Substitutions in a nanobody designed against an Actinomycetes carrier domain-containing protein

The target is a carrier domain-containing protein from Actinomycetes, possibly a single domain of it: MNATLDELCSILMELGARQDELTPGSRLRSGLGLDSTETAQLELEIEERLHTQVDLWDRHDYSLAELAELVDGEAETEDRDEHRATGGGTR

The starting nanobody, numbered sequentially rather than by an antibody scheme: DVQLVESGGGLVQPGGSLRLSCAASGFTSSIDFMGWFRQAPGKEREFIGGISVGDGRTYYAVSVKGRFTISRDNSKNTLYLQMNSLRPEDTAVYYCAAFVSGRYTGSLWTSYWGQGTLVTVSS

This is the structural model for those sequences.
């Protein structure tokens, strides 16, 4: 069981999604029907609860599994950036 | 023609304030949501906050909550971003975006973006 996926499902249920709509393959826009306000709320809850900034405003209609991987990958990247954010080179 | 034009950017000292404006024109359908985004050199675009036009609720990223305030003048279709207690890490190009209900049955939206206004916070 993916802890990130579980938390994303919790956030989505708080936004009004039914539990039976929430599968790893469910698409945010075309499957779950998130509008732009709900997309903003989701992104902000991910930042607050998962401490990760993700960009949900591109044209890609993420599935829950893809979003969980994006969050996990951004968390890993942010850890590296945070560790190196003292102004030491990045390159 | 749909147009979003940001203004108010500039150079400011840390701890200072700036007010950004975004004038929206040419929209034939109702705007559902308007937002402020920023992108610093070498970083991904960041959603910093927005306003739901229908109910007037405002939303803020953790990084700006308590320092930035979003408001909208419905009569002028203008979105504002009041930025207080600015920090060097707030340096970025700031973009306004407007989101209109999609052209399809379903929940797809259409987004419109301004060209950006540069904010530099330099110590």

All structures here are modelled, and all effects on binding are predicted from them rather than measured.

1. The first mutant introduces Y59F, F99L and S107N into the starting design, which serves as the template until a mutant improves on it. Tyr59 in CDR2 lies against the target's Thr37, Gln41 and Leu44; in CDR3, Phe99 meets target Ser36 and Trp57, and Ser107 hydrogen-bonds to the backbone of target Gly33. The mutant's predicted affinity appears far lower than the template's. No reliable bound arrangement emerges, so the loss cannot be traced to any one substitution.

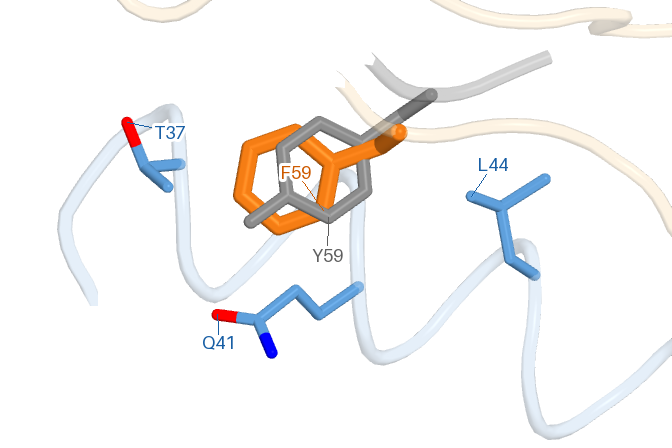
Y59F beside target Thr37, Gln41 and Leu44, with the old side chain in gray, the new one in orange and target residues in blue. Only one of the repeated predictions is pictured each time, with dashes for its possible hydrogen bonds; some don't hold up in repeat predictions, and the text doesn't count them.

2. S52D in CDR2 is combined with S107Q and L108D in CDR3. Ser52 only grazes target Thr37, Ser107 bonds to target Gly33, and Leu108 rests on target Arg29. According to the model, the combination probably boosts affinity. Asp52 sits against Thr37 and hydrogen-bonds to it, while Gln107 and Asp108 make no lasting contact. A carboxylate is a good acceptor for a threonine hydroxyl, which may explain the gain, although its share is not isolated. This mutant becomes the template.

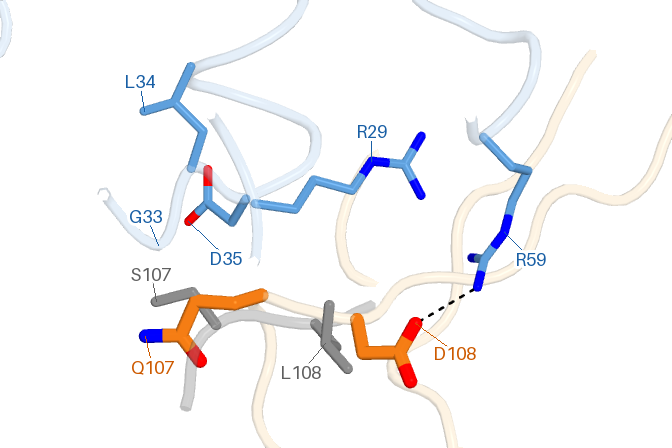
L108D and S107Q, with target Arg29, Gly33, Leu34 and Asp35.

3. Y59H, F99H and G106R are made together. Tyr59 now contacts target Thr37 and Gln41, Phe99 contacts target Ser36 and Trp57, and Gly106 in CDR3 has no stable partner. Adding these substitutions should make binding much weaker. The model cannot place the mutant with confidence. Histidine may be too small and polar to replace the two rings, but the arginine could also be responsible.

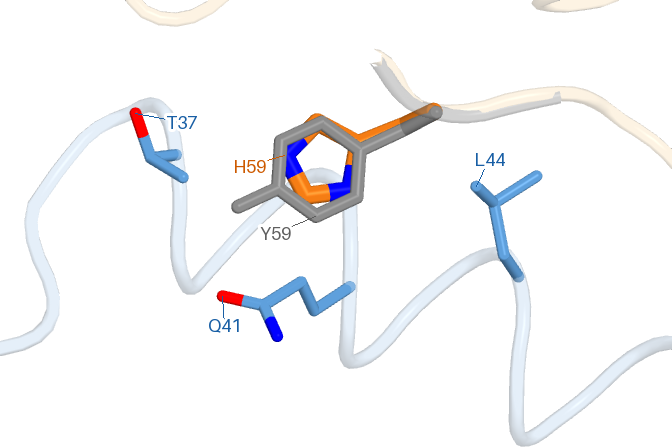
Y59H laid onto the earlier design's pose, with target Thr37, Gln41 and Leu44.

4. F99V alone replaces the CDR3 ring that lies against target Ser36 and Trp57. In essence, it pushes predicted binding sharply downward. Val99 keeps both neighbours, but Trp57 loses its contact with the binder's Trp109 and gains one with the binder's Phe33. The larger ring probably helps to organise the aromatic cluster around the target tryptophan in a way that a short, branched side chain cannot.

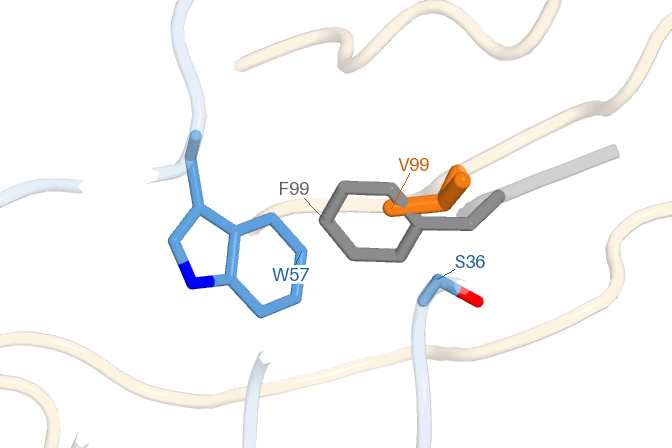
F99V, with target Ser36 and Trp57.

5. This mutant carries Y59G, Q107K and D108N. Of the residues replaced, only Tyr59 consistently touches the target, at Thr37 and Gln41. Compared with the template, the computed affinity seems much lower. There is no dependable model of the complex. Glycine removes the whole side chain and makes the backbone more flexible, a plausible cause that cannot be separated from the CDR3 changes.

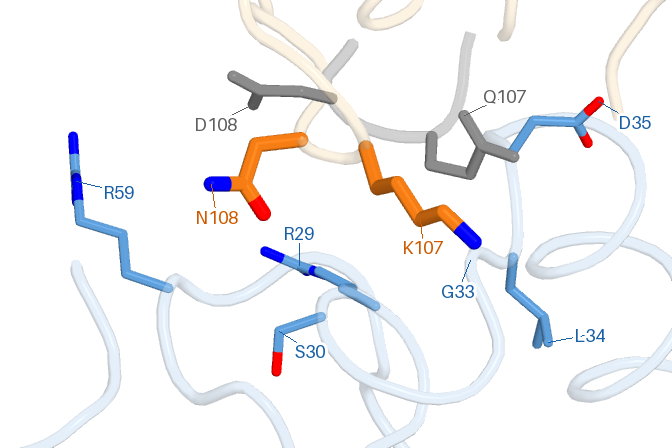
D108N and Q107K, with target Arg29, Ser30, Gly33, Leu34 and Asp35.

6. S101P, R103S and D108P all alter CDR3 residues that have no persistent contact with the target. The model indicates that they probably raise affinity. Pro108 settles against target Arg29, Gly33 and Leu34, whereas Pro101 and Ser103 remain unengaged. The compact proline ring seems to suit this stretch of the target, and the prolines may also stiffen CDR3, though no substitution can be credited alone. All three enter the template.

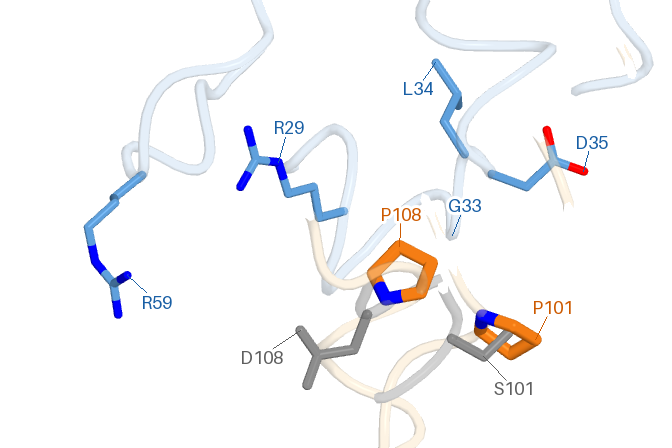
D108P and S101P, with target Arg29, Gly33, Leu34 and Asp35.

7. D52N, Y59D and P108S each change a contacting residue. Asp52 bonds to target Thr37, Tyr59 covers target Thr37 and Gln41, and Pro108 meets target Arg29, Gly33 and Leu34. Introducing them is expected to make binding far weaker. Asn52 retains the hydrogen bond and Ser108 forms one to the Leu34 backbone, but Asp59 merely brushes target Gln41 and Leu44. Close packing diminishes at all three sites, and the polar bonds apparently do not make up for it.

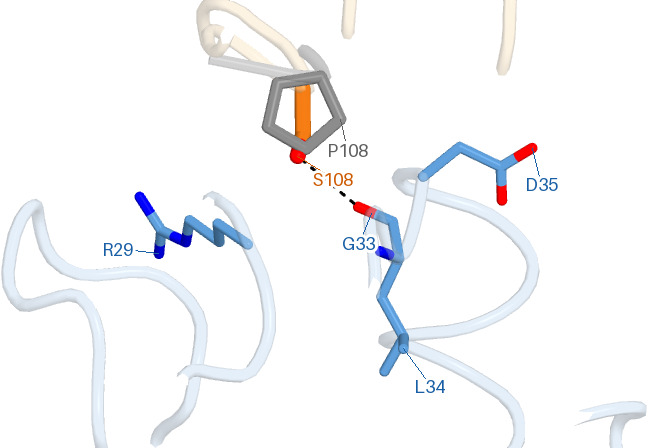
P108S, with target Arg29, Gly33, Leu34 and Asp35.

8. W109Y exchanges the CDR3 tryptophan that spans target Arg29, Asp35, Ser36 and Trp57. Put simply, the substitution moves modelled binding downward. Tyr109 still reaches Ser36 and Trp57 but no longer Arg29 or Asp35. A single aromatic ring seems able to cover only part of the surface that the fused rings of tryptophan occupy.

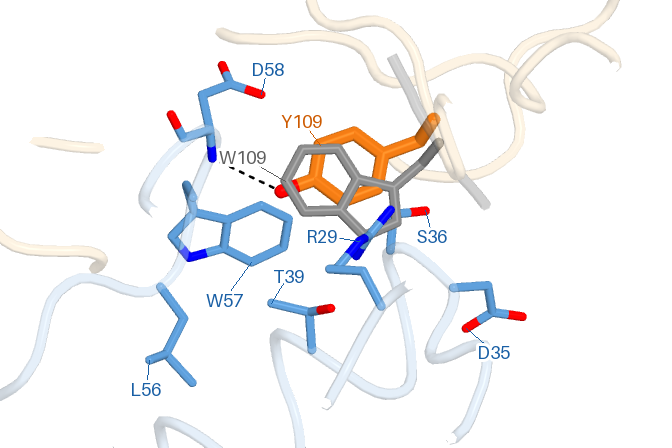
W109Y, with target residues including Arg29, Asp35, Ser36 and Trp57.

9. D52S and S103R restore two starting residues and are accompanied by P108V. In the template, Asp52 bonds to target Thr37, Ser103 has no regular partner, and Pro108 lies on target Arg29, Gly33 and Leu34. The mutant's affinity, as predicted, appears lower than the template's. Ser52 hardly reaches Thr37, Val108 contacts target Arg29, Gly33 and Asp35, and the binder's Phe47 gains contact with target Trp57. The lost hydrogen bond may contribute, while any effect of Arg103, which stays off the target, would be indirect.

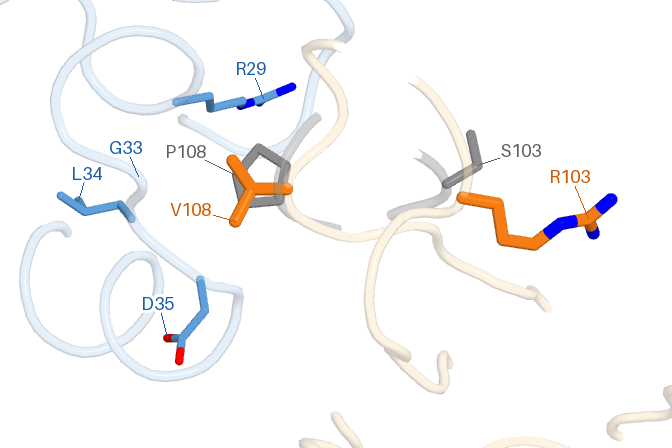
P108V and S103R, with target Arg29, Gly33, Leu34 and Asp35.

10. F33W enlarges the CDR1 residue that sits on Ser36, Thr37 and Ala40 of a target helix. Per the model, it probably lowers affinity greatly. Yet Trp33 keeps those neighbours, reaches target Trp57 and adds a hydrogen bond to Thr37, so the contacts do not explain the result. The bulkier ring may strain a closely fitted site; additional contacts need not mean a better interface.

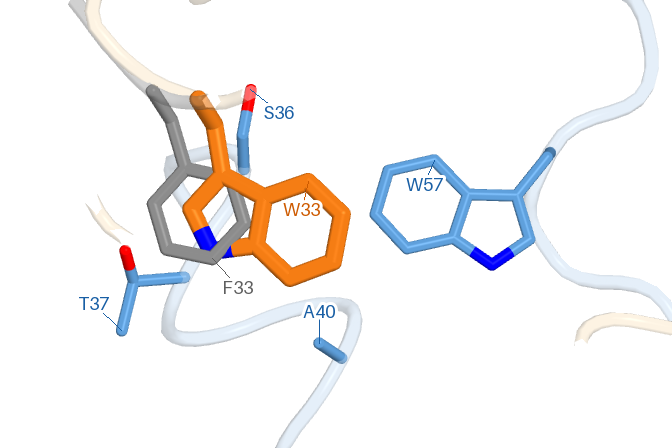
F33W, with target Ser36, Thr37, Ala40 and Trp57.

11. D52S and P108V are now combined with G102S in CDR3. Asp52 bonds to target Thr37, Pro108 touches target Arg29, Gly33 and Leu34, and Gly102 makes no sustained contact. With these substitutions, binding should be about the same, and the template is retained. The contacts shift as in mutant 9, with Ser52 drawing back from Thr37 and Val108 trading Leu34 for target Asp35. The difference between the two mutants suggests that Arg103 is unfavourable or that Ser102 compensates, although neither engages the target. Asp52 and Pro108 therefore seem replaceable in some settings.

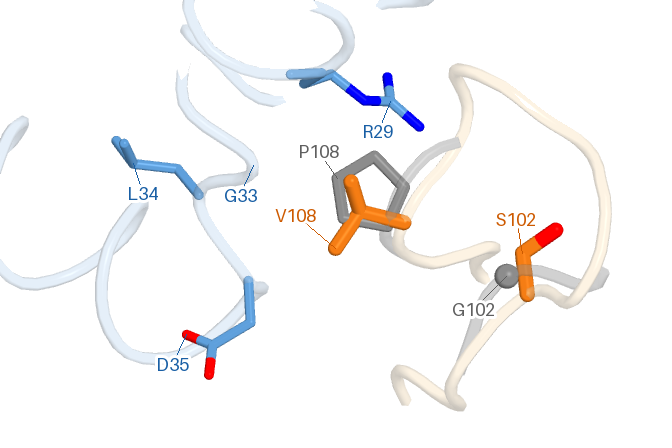
P108V and G102S, with target Arg29, Gly33, Leu34 and Asp35.

12. P108Y places an aromatic side chain where proline meets target Arg29, Gly33 and Leu34. In effect, it drives computed binding steeply downward. Tyr108 lies on target Arg29 and Ser30 and gives up Gly33 and Leu34, while the binder's Phe47 picks up target Trp57. Tyrosine is probably too large to sit against the target loop as proline or valine does.

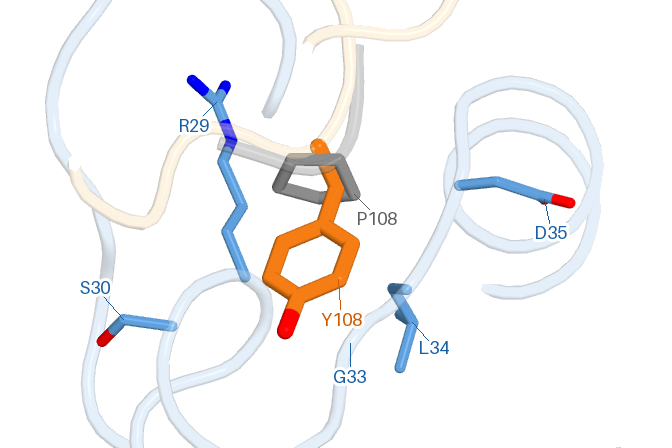
P108Y, with target Arg29, Ser30, Gly33, Leu34 and Asp35.

13. F33Y adds a hydroxyl to the ring that rests on target Ser36, Thr37 and Ala40. Relative to the template, the mutant's predicted affinity seems far lower. Its position on the target is uncertain, so no new contacts can be described. One possibility is that the site offers the hydroxyl neither room nor a hydrogen-bonding partner.

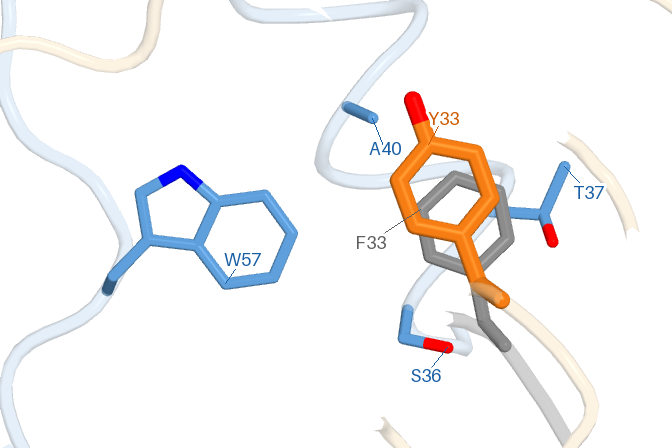
F33Y, with target Ser36, Thr37, Ala40 and Trp57.

14. F33P replaces the same CDR1 ring, the neighbour of target Ser36, Thr37 and Ala40, with proline. The model suggests that this probably reduces affinity by a wide margin. Again no trustworthy complex is obtained. Proline removes the aromatic surface and may distort the backbone. Together with F33W and F33Y, the result points to a site closely matched to phenylalanine.

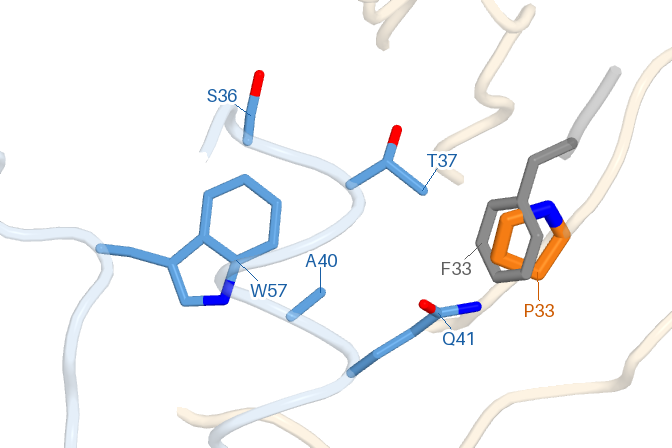
F33P, with target Ser36, Thr37, Ala40, Gln41 and Trp57.

15. W109S puts a small polar residue in place of the tryptophan contacting target Arg29, Asp35, Ser36 and Trp57. This substitution should leave binding much weaker. Ser109 only hydrogen-bonds to Ser36, and the adjacent binder residue Pro108 loses target Gly33 and Leu34. The predicted order of tryptophan, then tyrosine, then serine suggests that broad aromatic surface matters here, perhaps also for holding the neighbouring loop residues in place.

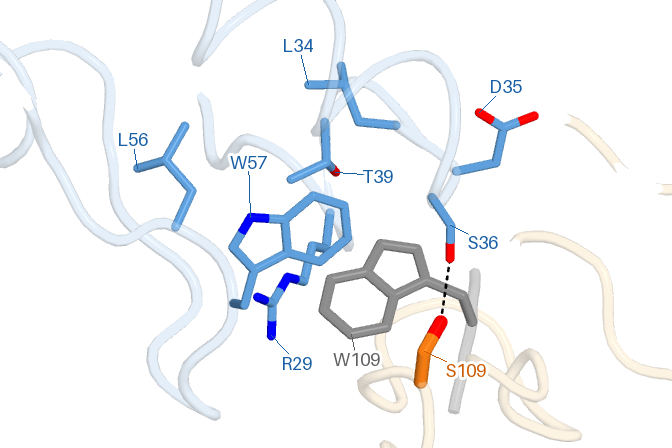
W109S, with target residues including Arg29, Leu34, Asp35, Ser36 and Trp57.

16. S30R changes the binder's Ser30, a CDR1 residue without a stable target contact. Overall, it pushes predicted binding upward. Arg30 has no such contact either, so direct interactions do not account for the gain. The target is rich in acidic residues, and longer-range attraction to the added positive charge is one possible reason. The substitution joins the template.

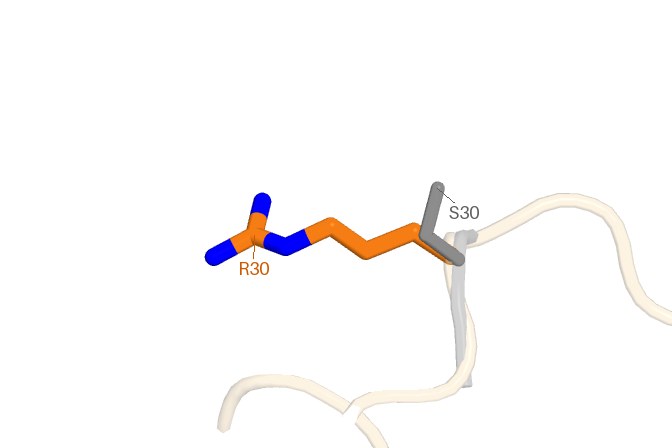
S30R, with no target residue near enough to be drawn.

17. D32W replaces a CDR1 aspartate that lightly touches target Ser36 and Thr37. The mutant's modelled affinity appears to be far below the template's. Trp32 only skims Ser36, a change in contacts too small to explain the loss. The large ring might disturb CDR1 and the seating of the binder's Phe33 beside it.

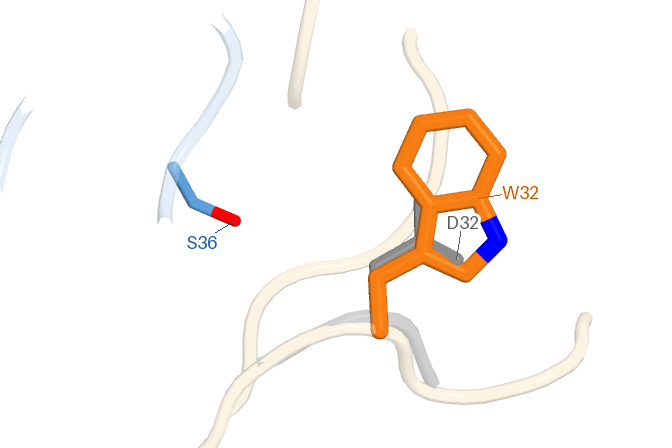
D32W, with target Ser36.

18. F99V is made in the current template, where Phe99 still lies against target Ser36 and Trp57. By the model's estimate, it probably lowers affinity severely. Val99 keeps both partners, the binder's Phe33 and Trp113 gain contact with Trp57, and its Trp109 reaches target Thr39, but Pro108 leaves target Gly33 and Leu34. As in mutant 4, the smaller side chain seems to force a rearrangement that costs more than it recovers.

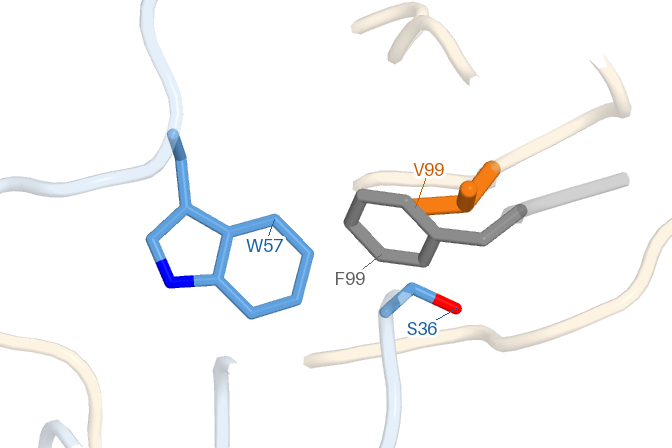
F99V, with target Ser36 and Trp57.

The best design is mutant 16, which is predicted to bind far better than the starting nanobody and has a confidently modelled interface. It carries S30R, S52D, S101P, R103S, S107Q and L108P: DVQLVESGGGLVQPGGSLRLSCAASGFTSRIDFMGWFRQAPGKEREFIGGIDVGDGRTYYAVSVKGRFTISRDNSKNTLYLQMNSLRPEDTAVYYCAAFVPGSYTGQPWTSYWGQGTLVTVSS

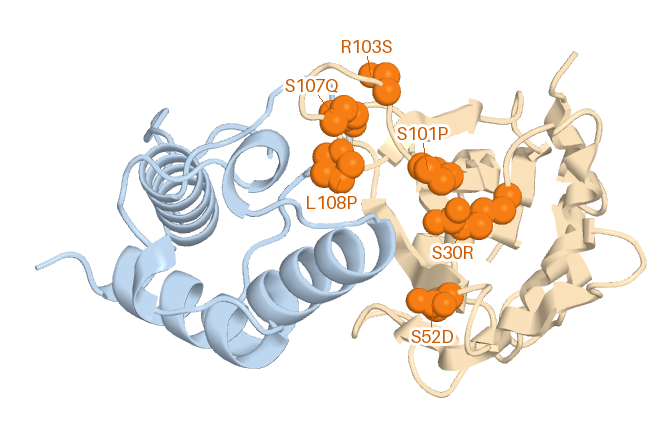
The whole final complex, with the target in pale blue, the binder in pale orange and the side chains that differ from the start as orange spheres.

The predictions favour a binder that covers the target helix around Ser36, Thr37 and Ala40, together with the loop residue Trp57, using aromatic side chains of particular sizes. Binder position 33 prefers phenylalanine to tyrosine, tryptophan or proline. Position 99 prefers phenylalanine to valine, and position 109 prefers a tryptophan broad enough to bridge target Arg29 and Trp57. Tyr59, against target Thr37 and Gln41, also seems worth keeping: every mutant lacking it fares much worse, although each carries other substitutions.

Around this core, the models favour a compact residue at position 108, with proline fitting against target Arg29, Gly33 and Leu34. Asp52 supplies a hydrogen bond to target Thr37 that may help but does not appear essential. In the final model, Gln107 also bonds to target Arg29, and the backbone of Gly106 to that of target Ser30. Arginine is preferred to serine at binder position 30, despite making no steady contact.

The framework completes the modelled interface, although no mutant tests it. Phe37 meets target Trp57, Phe47 lies on target Ala40, Glu43 and Leu44, and Val62 touches target Glu47. Arg45 forms a salt bridge with target Asp55 and Glu46 bonds to target Gln53, while Glu44 remains near the like charge of target Glu74.

Above all, the predictions argue against shrinking the core aromatic residues, trading their packing for small polar groups, or introducing bulkier rings at binder positions 32, 33 and 108.